# Swap by swap: a minibinder against the SsrA-binding protein of *Marinobacter nauticus*

Target, SsrA-binding protein (possibly one domain of it): MSKKKANAPTSNTIALNKKAKHEYHIEERFEAGLALLGWEVKSLRAGKAQLVDAYVLLKDGEAWLLGSHITPLNTASTHVIADPTRTRKLLLHAKEIAKIVGQVNQAGYTCIPLALYWKKNKVKCEIALVKGKKLFDKRATEKERDWNRQKQRIMREANT
Starting binder, a 94-residue minibinder: GEEDLSEEEQAEIRAEAMRLLQKIVNSVEDPETLRFLEAVGRYLMAENPEEAERRGLGGIPEAAAAFLKLAKELGQRDMLEEMEEFYERVKAQQ

This is the structural model for those sequences.
Amino acid sequence: MSKKKANAPTSNTIALNKKAKHEYHIEERFEAGLALLGWEVKSLRAGKAQLVDAYVLLKDGEAWLLGSHITPLNTASTHVIADPTRTRKLLLHAKEIAKIVGQVNQAGYTCIPLALYWKKNKVKCEIALVKGKKLFDKRATEKERDWNRQKQRIMREANT
Amino acid sequence: GEEDLSEEEQAEIRAEAMRLLQKIVNSVEDPETLRFLEAVGRYLMAENPEEAERRGLGGIPEAAAAFLKLAKELGQRDMLEEMEEFYERVKAQQ
Repeated sequence: MSKKKANAPTSNTIALNKKAKHEYHIEERFEAGLALLGWEVKSLRAGKAQLVDAYVLLKDGEAWLLGSHITPLNTASTHVIADPTRTRKLLLHAKEIAKIVGQVNQAGYTCIPLALYWKKNKVKCEIALVKGKKLFDKRATEKERDWNRQKQRIMREANT
Repeated sequence: GEEDLSEEEQAEIRAEAMRLLQKIVNSVEDPETLRFLEAVGRYLMAENPEEAERRGLGGIPEAAAAFLKLAKELGQRDMLEEMEEFYERVKAQQ
């Protein structure tokens, strides 16, 4: 199993939500397809996408990507109405949607996109179930500090 | 008062706002109301310090009021209780 660089762009990466790991603890990740219009596919091949303010909503057994920005190319037909922030359908298995629905009902949980990327000439969106990172990290950090203090005390006593 | 919220508090309140948004969306059938809720979600996720009206809350107080109004119109007791609690939490931070 190869190791991925979380924040480094690769030839397959279109967009990253860099703020996600800074602000949230990631509980679980899912890989979704994305239902796209032709002009959107062309724009994504040119790397014209942003996820920074995007989020996920679930409705009637479907998942939707809101707030993602895909910038139309200058060559887009004048007959195409290109809404850069069009609400886009995420393509997930029903079991995955049901799991996410069950989890987002818990206080402090929400679902956000992490990345857009190419896989076998199809656009994929990695989404994640997340919660507040600072509260989680604070508890873990305090326990780790307590253990480190105890360990240092034991080592000092062993040396005397 | 004029209390500043920590980054941790702001993130927690925003995540709760998004959870409550999802809860209302689950109960709404009207397409116009759904489009409004989608716009609220975009507003909640956008970070815009120049447009912030509250101490780091941005548009969360307005969203909380809208959630409460919609919960009253939908008539669901459990939802109404959650929206009232959230509204009061957010109002106390102003």

The site centers on the target strand running from Tyr55 to Lys59, with Gly108 and Thr110 to one side and Thr85 and Thr87 to another. There are nonpolar patches here, but also plenty of lysine. The binder meets it mainly with helix 1 and helix 2. Nothing here was measured: the structures and the outcomes are all computational predictions.

Each design below is compared with the template, meaning the best design so far. Swaps carry forward only when the template changes.

## 1. S27P + G58K

If S27P + G58K is applied to the binder, predicted binding goes down by a large margin. In the template, Ser27 sits late in helix 1 and only grazes the target's Lys59, while Gly58 is in a loop with no lasting target contact. The model doesn't settle on a reliable placement for the variant, so there are no new contacts to read. Proline fits poorly inside a helix, which may be part of the problem, but the two swaps aren't separated. The template stays as it was.

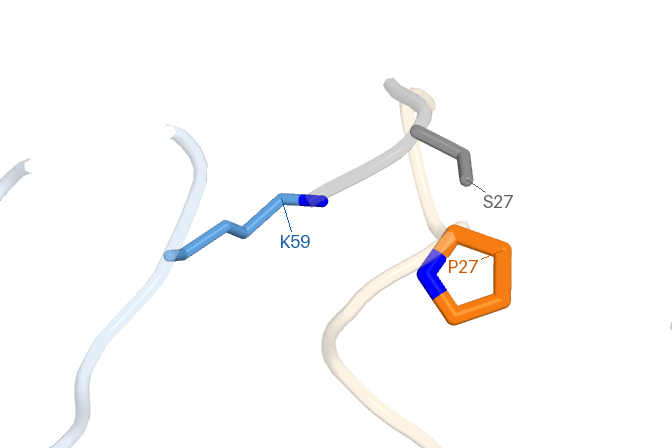
Close-up of S27P, with the old side chain in gray, the new one in orange and the target's Lys59 in blue. Dashes in these pictures mark polar contacts in a single prediction; the description keeps to bonds found in a majority of the models.

## 2. L21F + Q22H + M45F

Against the target, the L21F + Q22H + M45F variant is predicted to perform far worse than the template. Leu21 and Gln22 are on helix 1: the leucine lies against the target's Leu57, and the glutamine side chain hydrogen-bonds to the backbone of Leu58. Met45, on helix 2, rests on the target's Asp53 and Tyr55. The variant's pose is too uncertain to show what replaces these contacts. Bulkier aromatic rings may not fit where Leu and Met did, though the trio can't be untangled. The template is unchanged.

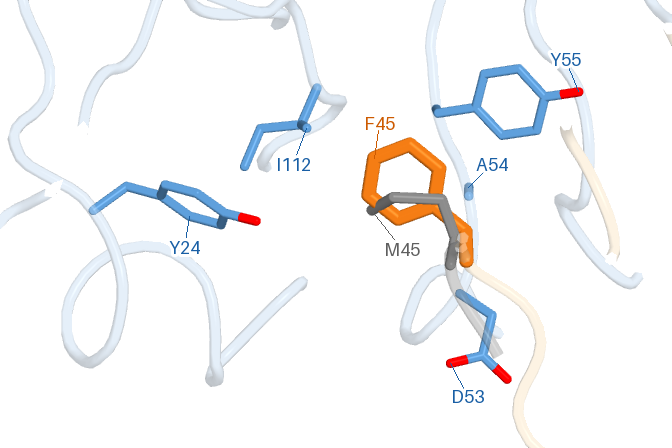
Close-up of M45F, laid onto the earlier design's pose, with the target's Tyr24, Asp53, Ala54, Tyr55 and Ile112.

## 3. E12I

Change: E12I. Predicted effect on the binder's hold on the target: much looser. Glu12 is on helix 1 and makes only slight contact with the target's Leu135. With isoleucine there, the modelled pose can't be trusted, so the new contacts are unknown. This is a single swap, so the loss does belong to it. A likely factor is the missing negative charge, since the target has several lysines close by in sequence (Lys131, Lys133, Lys134). The template keeps Glu12.

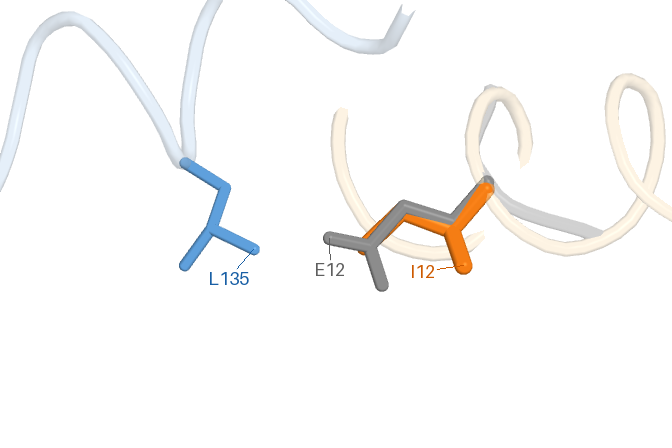
Close-up of E12I, laid onto the earlier design's pose, with the target's Leu135.

## 4. L37I + R42Y

Entry: L37I + R42Y, binder against the target: a large predicted regression from the template. Both residues are on helix 2. Leu37 just brushes the target's Tyr55. Arg42 does much more: its backbone hydrogen-bonds to Tyr55, and its side chain lies on Tyr55 and Gly67 and hydrogen-bonds to Thr87 and to the backbone of Thr85. No dependable pose comes out for the variant. Tyrosine has less hydrogen-bonding capacity than arginine and no positive charge, which may matter, but L37I is in the mix too. Neither swap is kept.

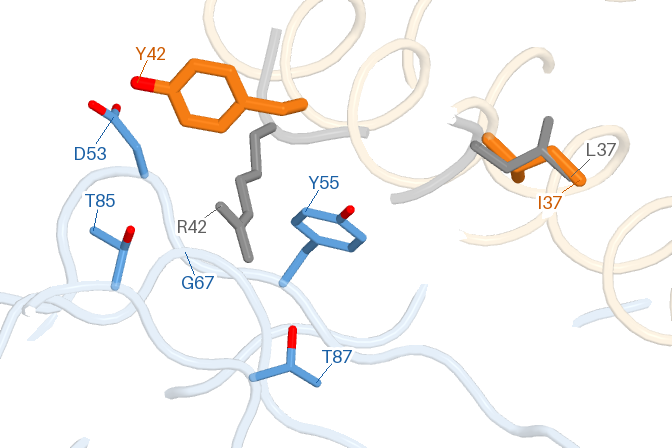
Close-up of R42Y and L37I, laid onto the earlier design's pose, with the target's Asp53, Tyr55, Gly67, Thr85 and Thr87.

## 5. R19V

If R19V is applied to the binder, predicted binding stays about flat. Arg19, on helix 1, lies along the target's Asn105, Gln106 and Ala107. Val19 is shorter and only skims Gly108 and Thr110. The binder also shifts, so that its Gln22 now rests on the target's Val104 and its Asn26 hydrogen-bonds to Asn105. Those gains may offset what the arginine gave up. A tie doesn't replace the template, so Arg19 remains.

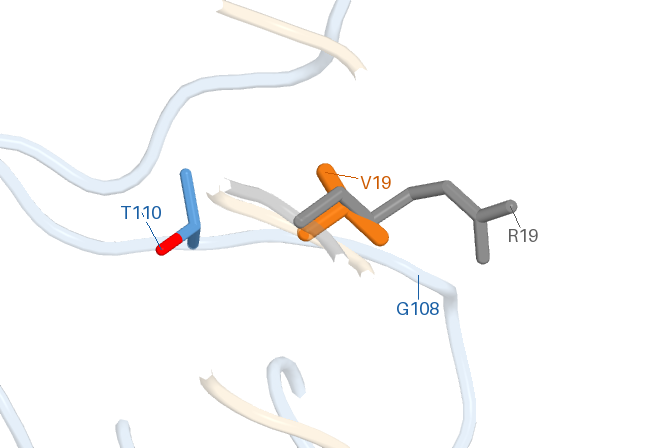
Close-up of R19V, with the old binder laid onto the new pose and the target's Gly108 and Thr110.

## 6. L37M

Against the target, the L37M variant is predicted to perform worse than the template. On helix 2, Leu37 and Met37 both touch the target's Tyr55 only lightly. The listed contacts are the same before and after, so they don't explain the drop. The template keeps Leu37.

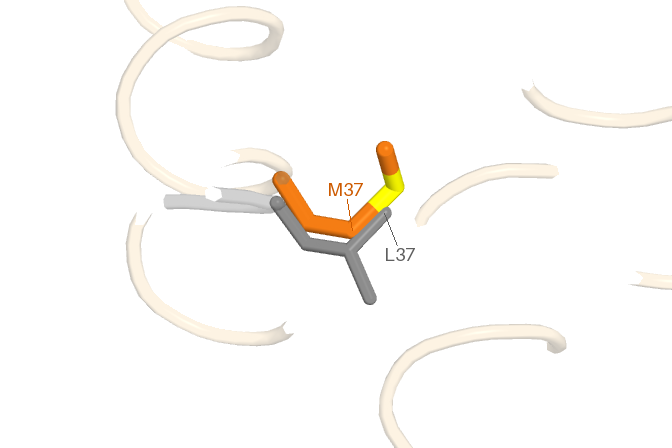
Close-up of L37M, with the old binder laid onto the new pose and no target residue close enough to be drawn.

## 7. E7F + R19D + L34M

Change: E7F + R19D + L34M. Predicted effect on the binder's hold on the target: looser. On helix 1, Glu7 goes from grazing the target's Lys134 to a phenylalanine lying on His22 and Glu23. Arg19 gives up its contacts with Asn105, Gln106 and Ala107 for an aspartate that lightly touches Val104 and Gly108. On helix 2, Leu34 rests on Lys59, but Met34 has no lasting contact.

The pose moves as well: the binder's Val25 gains Leu57 and Arg42 gains a salt bridge with Asp53, while Met45 loses Asp53. The lost contact at position 34 may contribute, but no single swap can be blamed. The template stands.

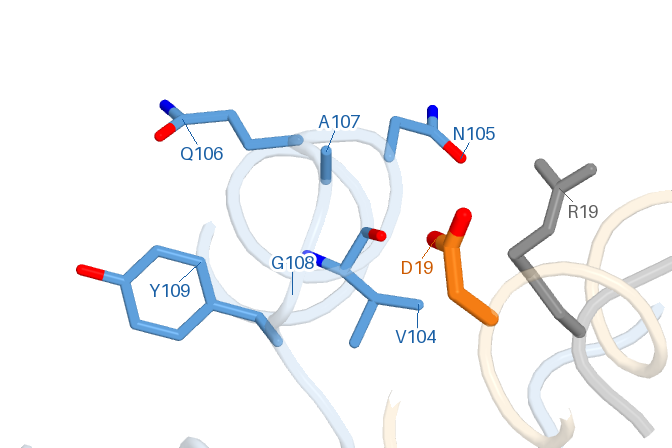
Close-up of R19D, with the target's Val104, Asn105, Gln106, Ala107, Gly108 and Tyr109.

## 8. A15S + S27E + A46K

Entry: A15S + S27E + A46K, binder against the target: a predicted regression from the template. Ala15, mid-helix 1, sits on the target's Gly108; Ser15 instead hydrogen-bonds to Tyr24 and rests on it. Position 27 grazes Lys59 with either residue, and position 46, in the loop after helix 2, grazes Asp53 with either. The binder shifts, and its Gln22 picks up Val104. On paper that looks like a fair trade, so the contacts don't account for the loss. None of the three is kept.

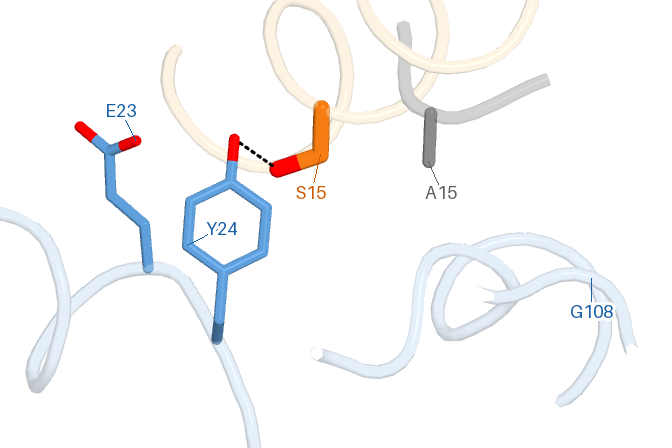
Close-up of A15S, with the target's Glu23, Tyr24 and Gly108.

## 9. E38L + M45S + A46P

If E38L + M45S + A46P is applied to the binder, predicted binding goes down sharply. On helix 2, Glu38 hydrogen-bonds to the target's Tyr55 through its backbone and lies on Leu66, while Met45 covers Asp53 and Tyr55. Ala46, in the loop, hardly meets Asp53. The variant has no pose firm enough to interpret. Serine is smaller and more polar than methionine, so it may cover Tyr55 less well, but the three swaps come as a package. The template is unchanged.

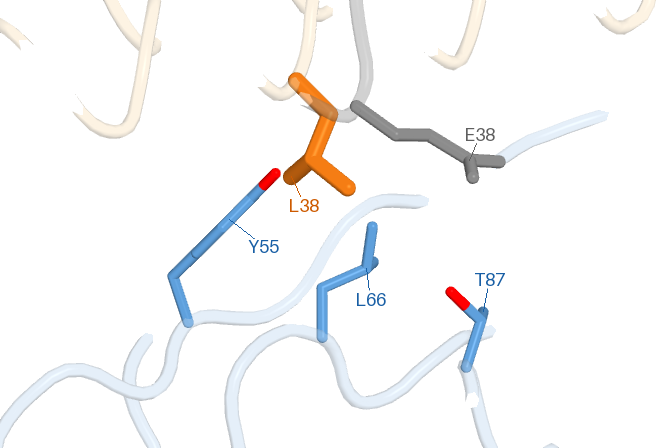
Close-up of E38L, laid onto the earlier design's pose, with the target's Tyr55, Leu66 and Thr87.

## 10. A15L + A46G

Against the target, the A15L + A46G variant is predicted to perform better than the template. Ala15 reaches only Gly108, whereas Leu15 lies against the target's Tyr24, Thr110 and Lys131. Gly46 loses the faint touch on Asp53.

After a shift in pose, the binder's Asn26 hydrogen-bonds to Asn105, while Glu38 loses its backbone hydrogen bond to Tyr55 and Arg42 no longer rests on that tyrosine. The larger nonpolar side chain at 15 probably helps, although A46G isn't tested apart from it. Both swaps go into the new template.

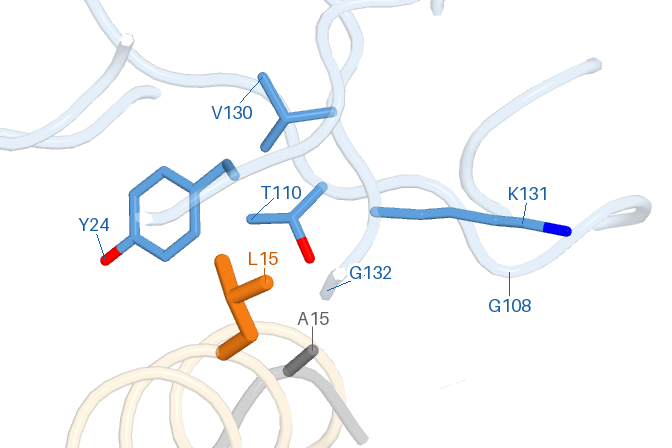
Close-up of A15L, with the target's Tyr24, Gly108, Thr110, Val130, Lys131 and Gly132.

## 11. N26D + E38R + R42N

Change: N26D + E38R + R42N. Predicted effect on the binder's hold on the target: much looser. Asn26, near the end of helix 1, hydrogen-bonds to the target's Asn105; Asp26 only lightly touches Leu58, Lys59 and Asn105. On helix 2, Glu38 hydrogen-bonds to Thr87, while Arg38 lies on Leu66 and makes a backbone hydrogen bond to Tyr55. Arg42 has a salt bridge with Asp83, and Asn42 swaps that for hydrogen bonds to Tyr55.

Asparagine is uncharged and can't keep the salt bridge, which may account for some of the loss. The three effects can't be separated, and the template stays.

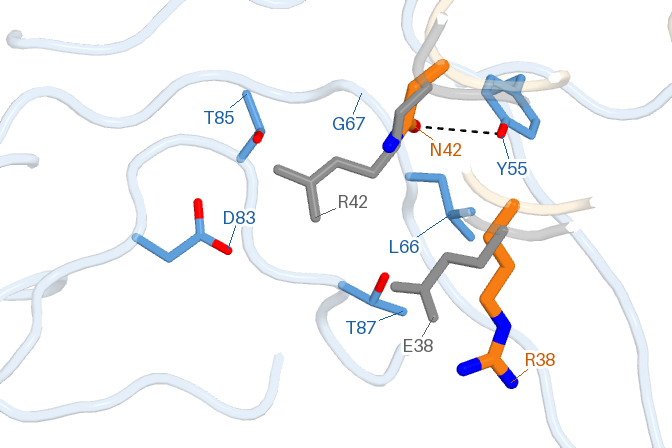
Close-up of R42N and E38R, with the target's Tyr55, Leu66, Gly67, Asp83, Thr85 and Thr87.

## 12. R19V + N26F + K72R

Entry: R19V + N26F + K72R, binder against the target: a predicted improvement on the template. Arg19 only grazes Gly108 and Thr110 in this template, and Val19 sits firmly on Gly108. Asn26 trades its hydrogen bond to Asn105 for a phenylalanine lying across the target's Leu58, Val101, Val104 and Asn105, plus a backbone hydrogen bond to Lys59. Position 72, on helix 4, has no lasting target contact either way.

With the new pose, Glu12 reaches Gly132 and the backbone of Lys134, and Glu38 regains its backbone hydrogen bond to Tyr55. In exchange, Met18 leaves Thr110 and Leu34 leaves Lys59. An aromatic ring suits the nonpolar Leu58, Val101 and Val104, so N26F is a plausible contributor, though not an isolated one. All three swaps join the template.

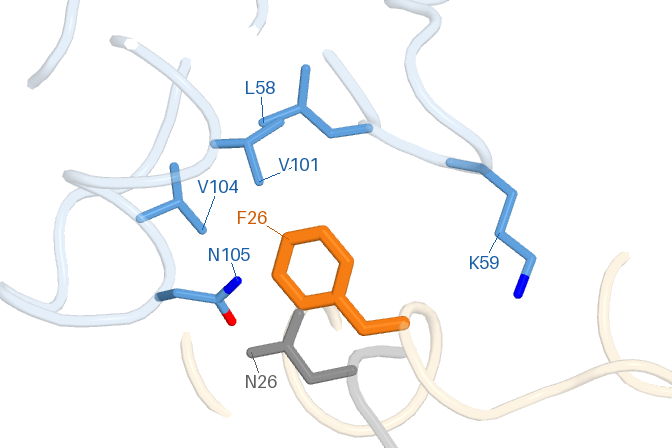
Close-up of N26F, with the old binder laid onto the new pose and the target's Leu58, Lys59, Val101, Val104 and Asn105.

## 13. R14E

If R14E is applied to the binder, predicted binding goes down by a large margin. Arg14, on helix 1, sits near the target's Lys19, like charge beside like charge, and Glu14 turns that into a salt bridge. The pose shifts too: Leu34 regains Lys59 and Arg42 regains a backbone hydrogen bond to Tyr55, but Glu12 loses the backbone of Lys134 and Val25 loses Leu57. Those losses may count, yet the contacts don't really explain so large a drop. Arg14 stays in the template.

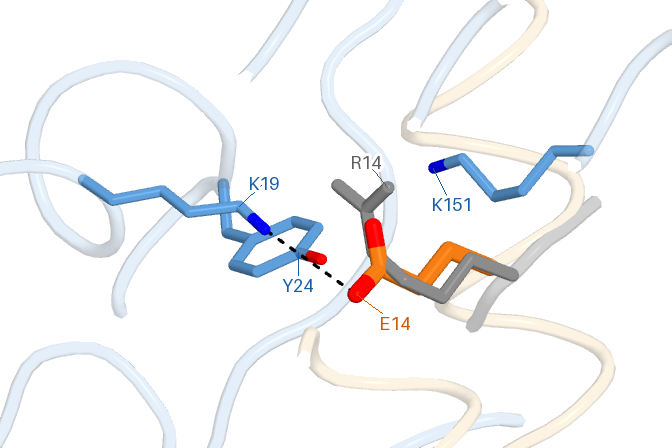
Close-up of R14E, with the old binder laid onto the new pose and the target's Lys19, Tyr24 and Lys151.

## 14. F26M

Against the target, the F26M variant is predicted to perform about on par with the template. Met26 keeps the backbone hydrogen bond to Lys59 and the contact with Val101 and Val104, but gives up Leu58 and Asn105. The binder's Gln22 gains Leu57 as the pose shifts. Both side chains are large and nonpolar, which probably explains the tie. Phe26 stays.

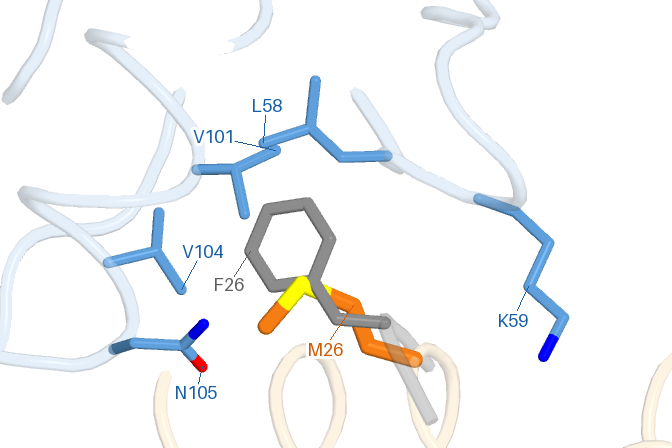
Close-up of F26M, with the old binder laid onto the new pose and the target's Leu58, Lys59, Val101, Val104 and Asn105.

## 15. M79L

Change: M79L. Predicted effect on the binder's hold on the target: tighter. Position 79 is on helix 5 and has no lasting target contact before or after. The pose shifts, and Leu34 rests on the target's Lys59 again. Any benefit is presumably indirect, and the contacts don't show how it arises. Leu79 enters the template.

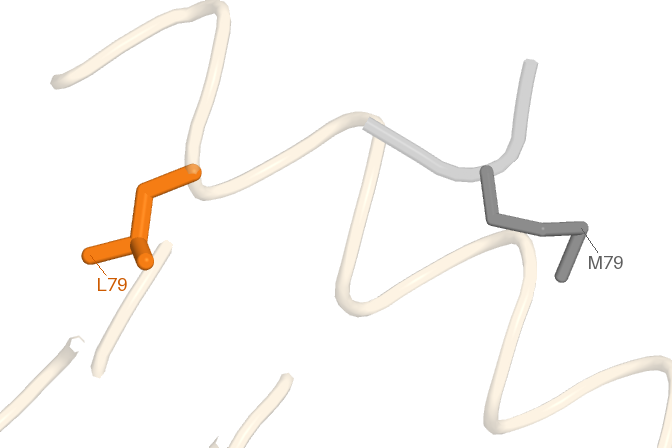
Close-up of M79L, with the old binder laid onto the new pose and no target residue close enough to be drawn.

## The best design overall

The last template is the overall best, predicted to be far better than the start. It carries A15L, R19V, N26F, A46G, K72R and M79L.

Best binder: GEEDLSEEEQAEIRLEAMVLLQKIVFSVEDPETLRFLEAVGRYLMGENPEEAERRGLGGIPEAAAAFLKLARELGQRDLLEEMEEFYERVKAQQ

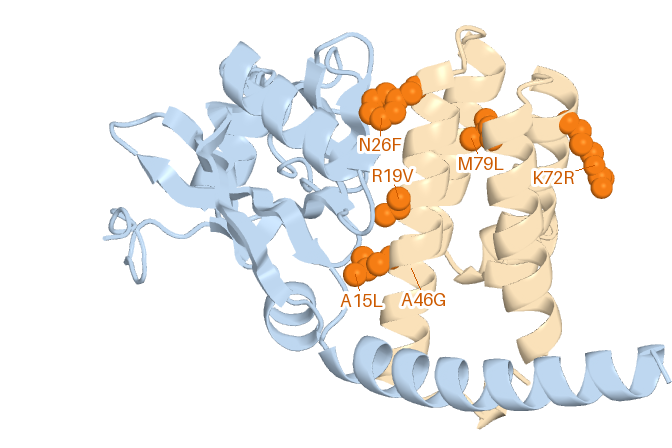
The whole final complex, with the target in pale blue, the binder in pale orange and the side chains that differ from the start as orange spheres.

## What this target wants from a binder

The predictions favor a helix 1 with a nonpolar middle and well-placed charges. Position 15 wants a large nonpolar side chain: Leu15 meets the target's Tyr24, Thr110, Val130 and Lys131, though its gain came together with A46G. Position 26 also wants bulk without charge, with Phe and Met predicted about equal over Val101. Position 19 accepts valine beside Gly108.

Keep Glu12, whose side chain hydrogen-bonds to the backbones of Lys133 and Phe136; isoleucine alone is predicted to be far worse. Keep Arg14 too, which pairs with Glu23 in the final model despite the nearby Lys19. Gln22 is worth holding for its hydrogen bond to the backbone of Leu58.

On helix 2, Arg42 serves Thr85 and Thr87, and Met45 covers Asp53 and Tyr55. Replacements at either position appear only in losing combinations, so the case for them is suggestive. The same goes for Glu38. Leu37 is safer left alone, since methionine by itself is predicted to be worse.

What to avoid: removing or reversing the charges at 12 and 14, and, more tentatively, proline at 27. And don't judge a swap by its local contacts alone: R14E gains a salt bridge and is predicted to lose badly, while M79L touches nothing on the target and is predicted to help.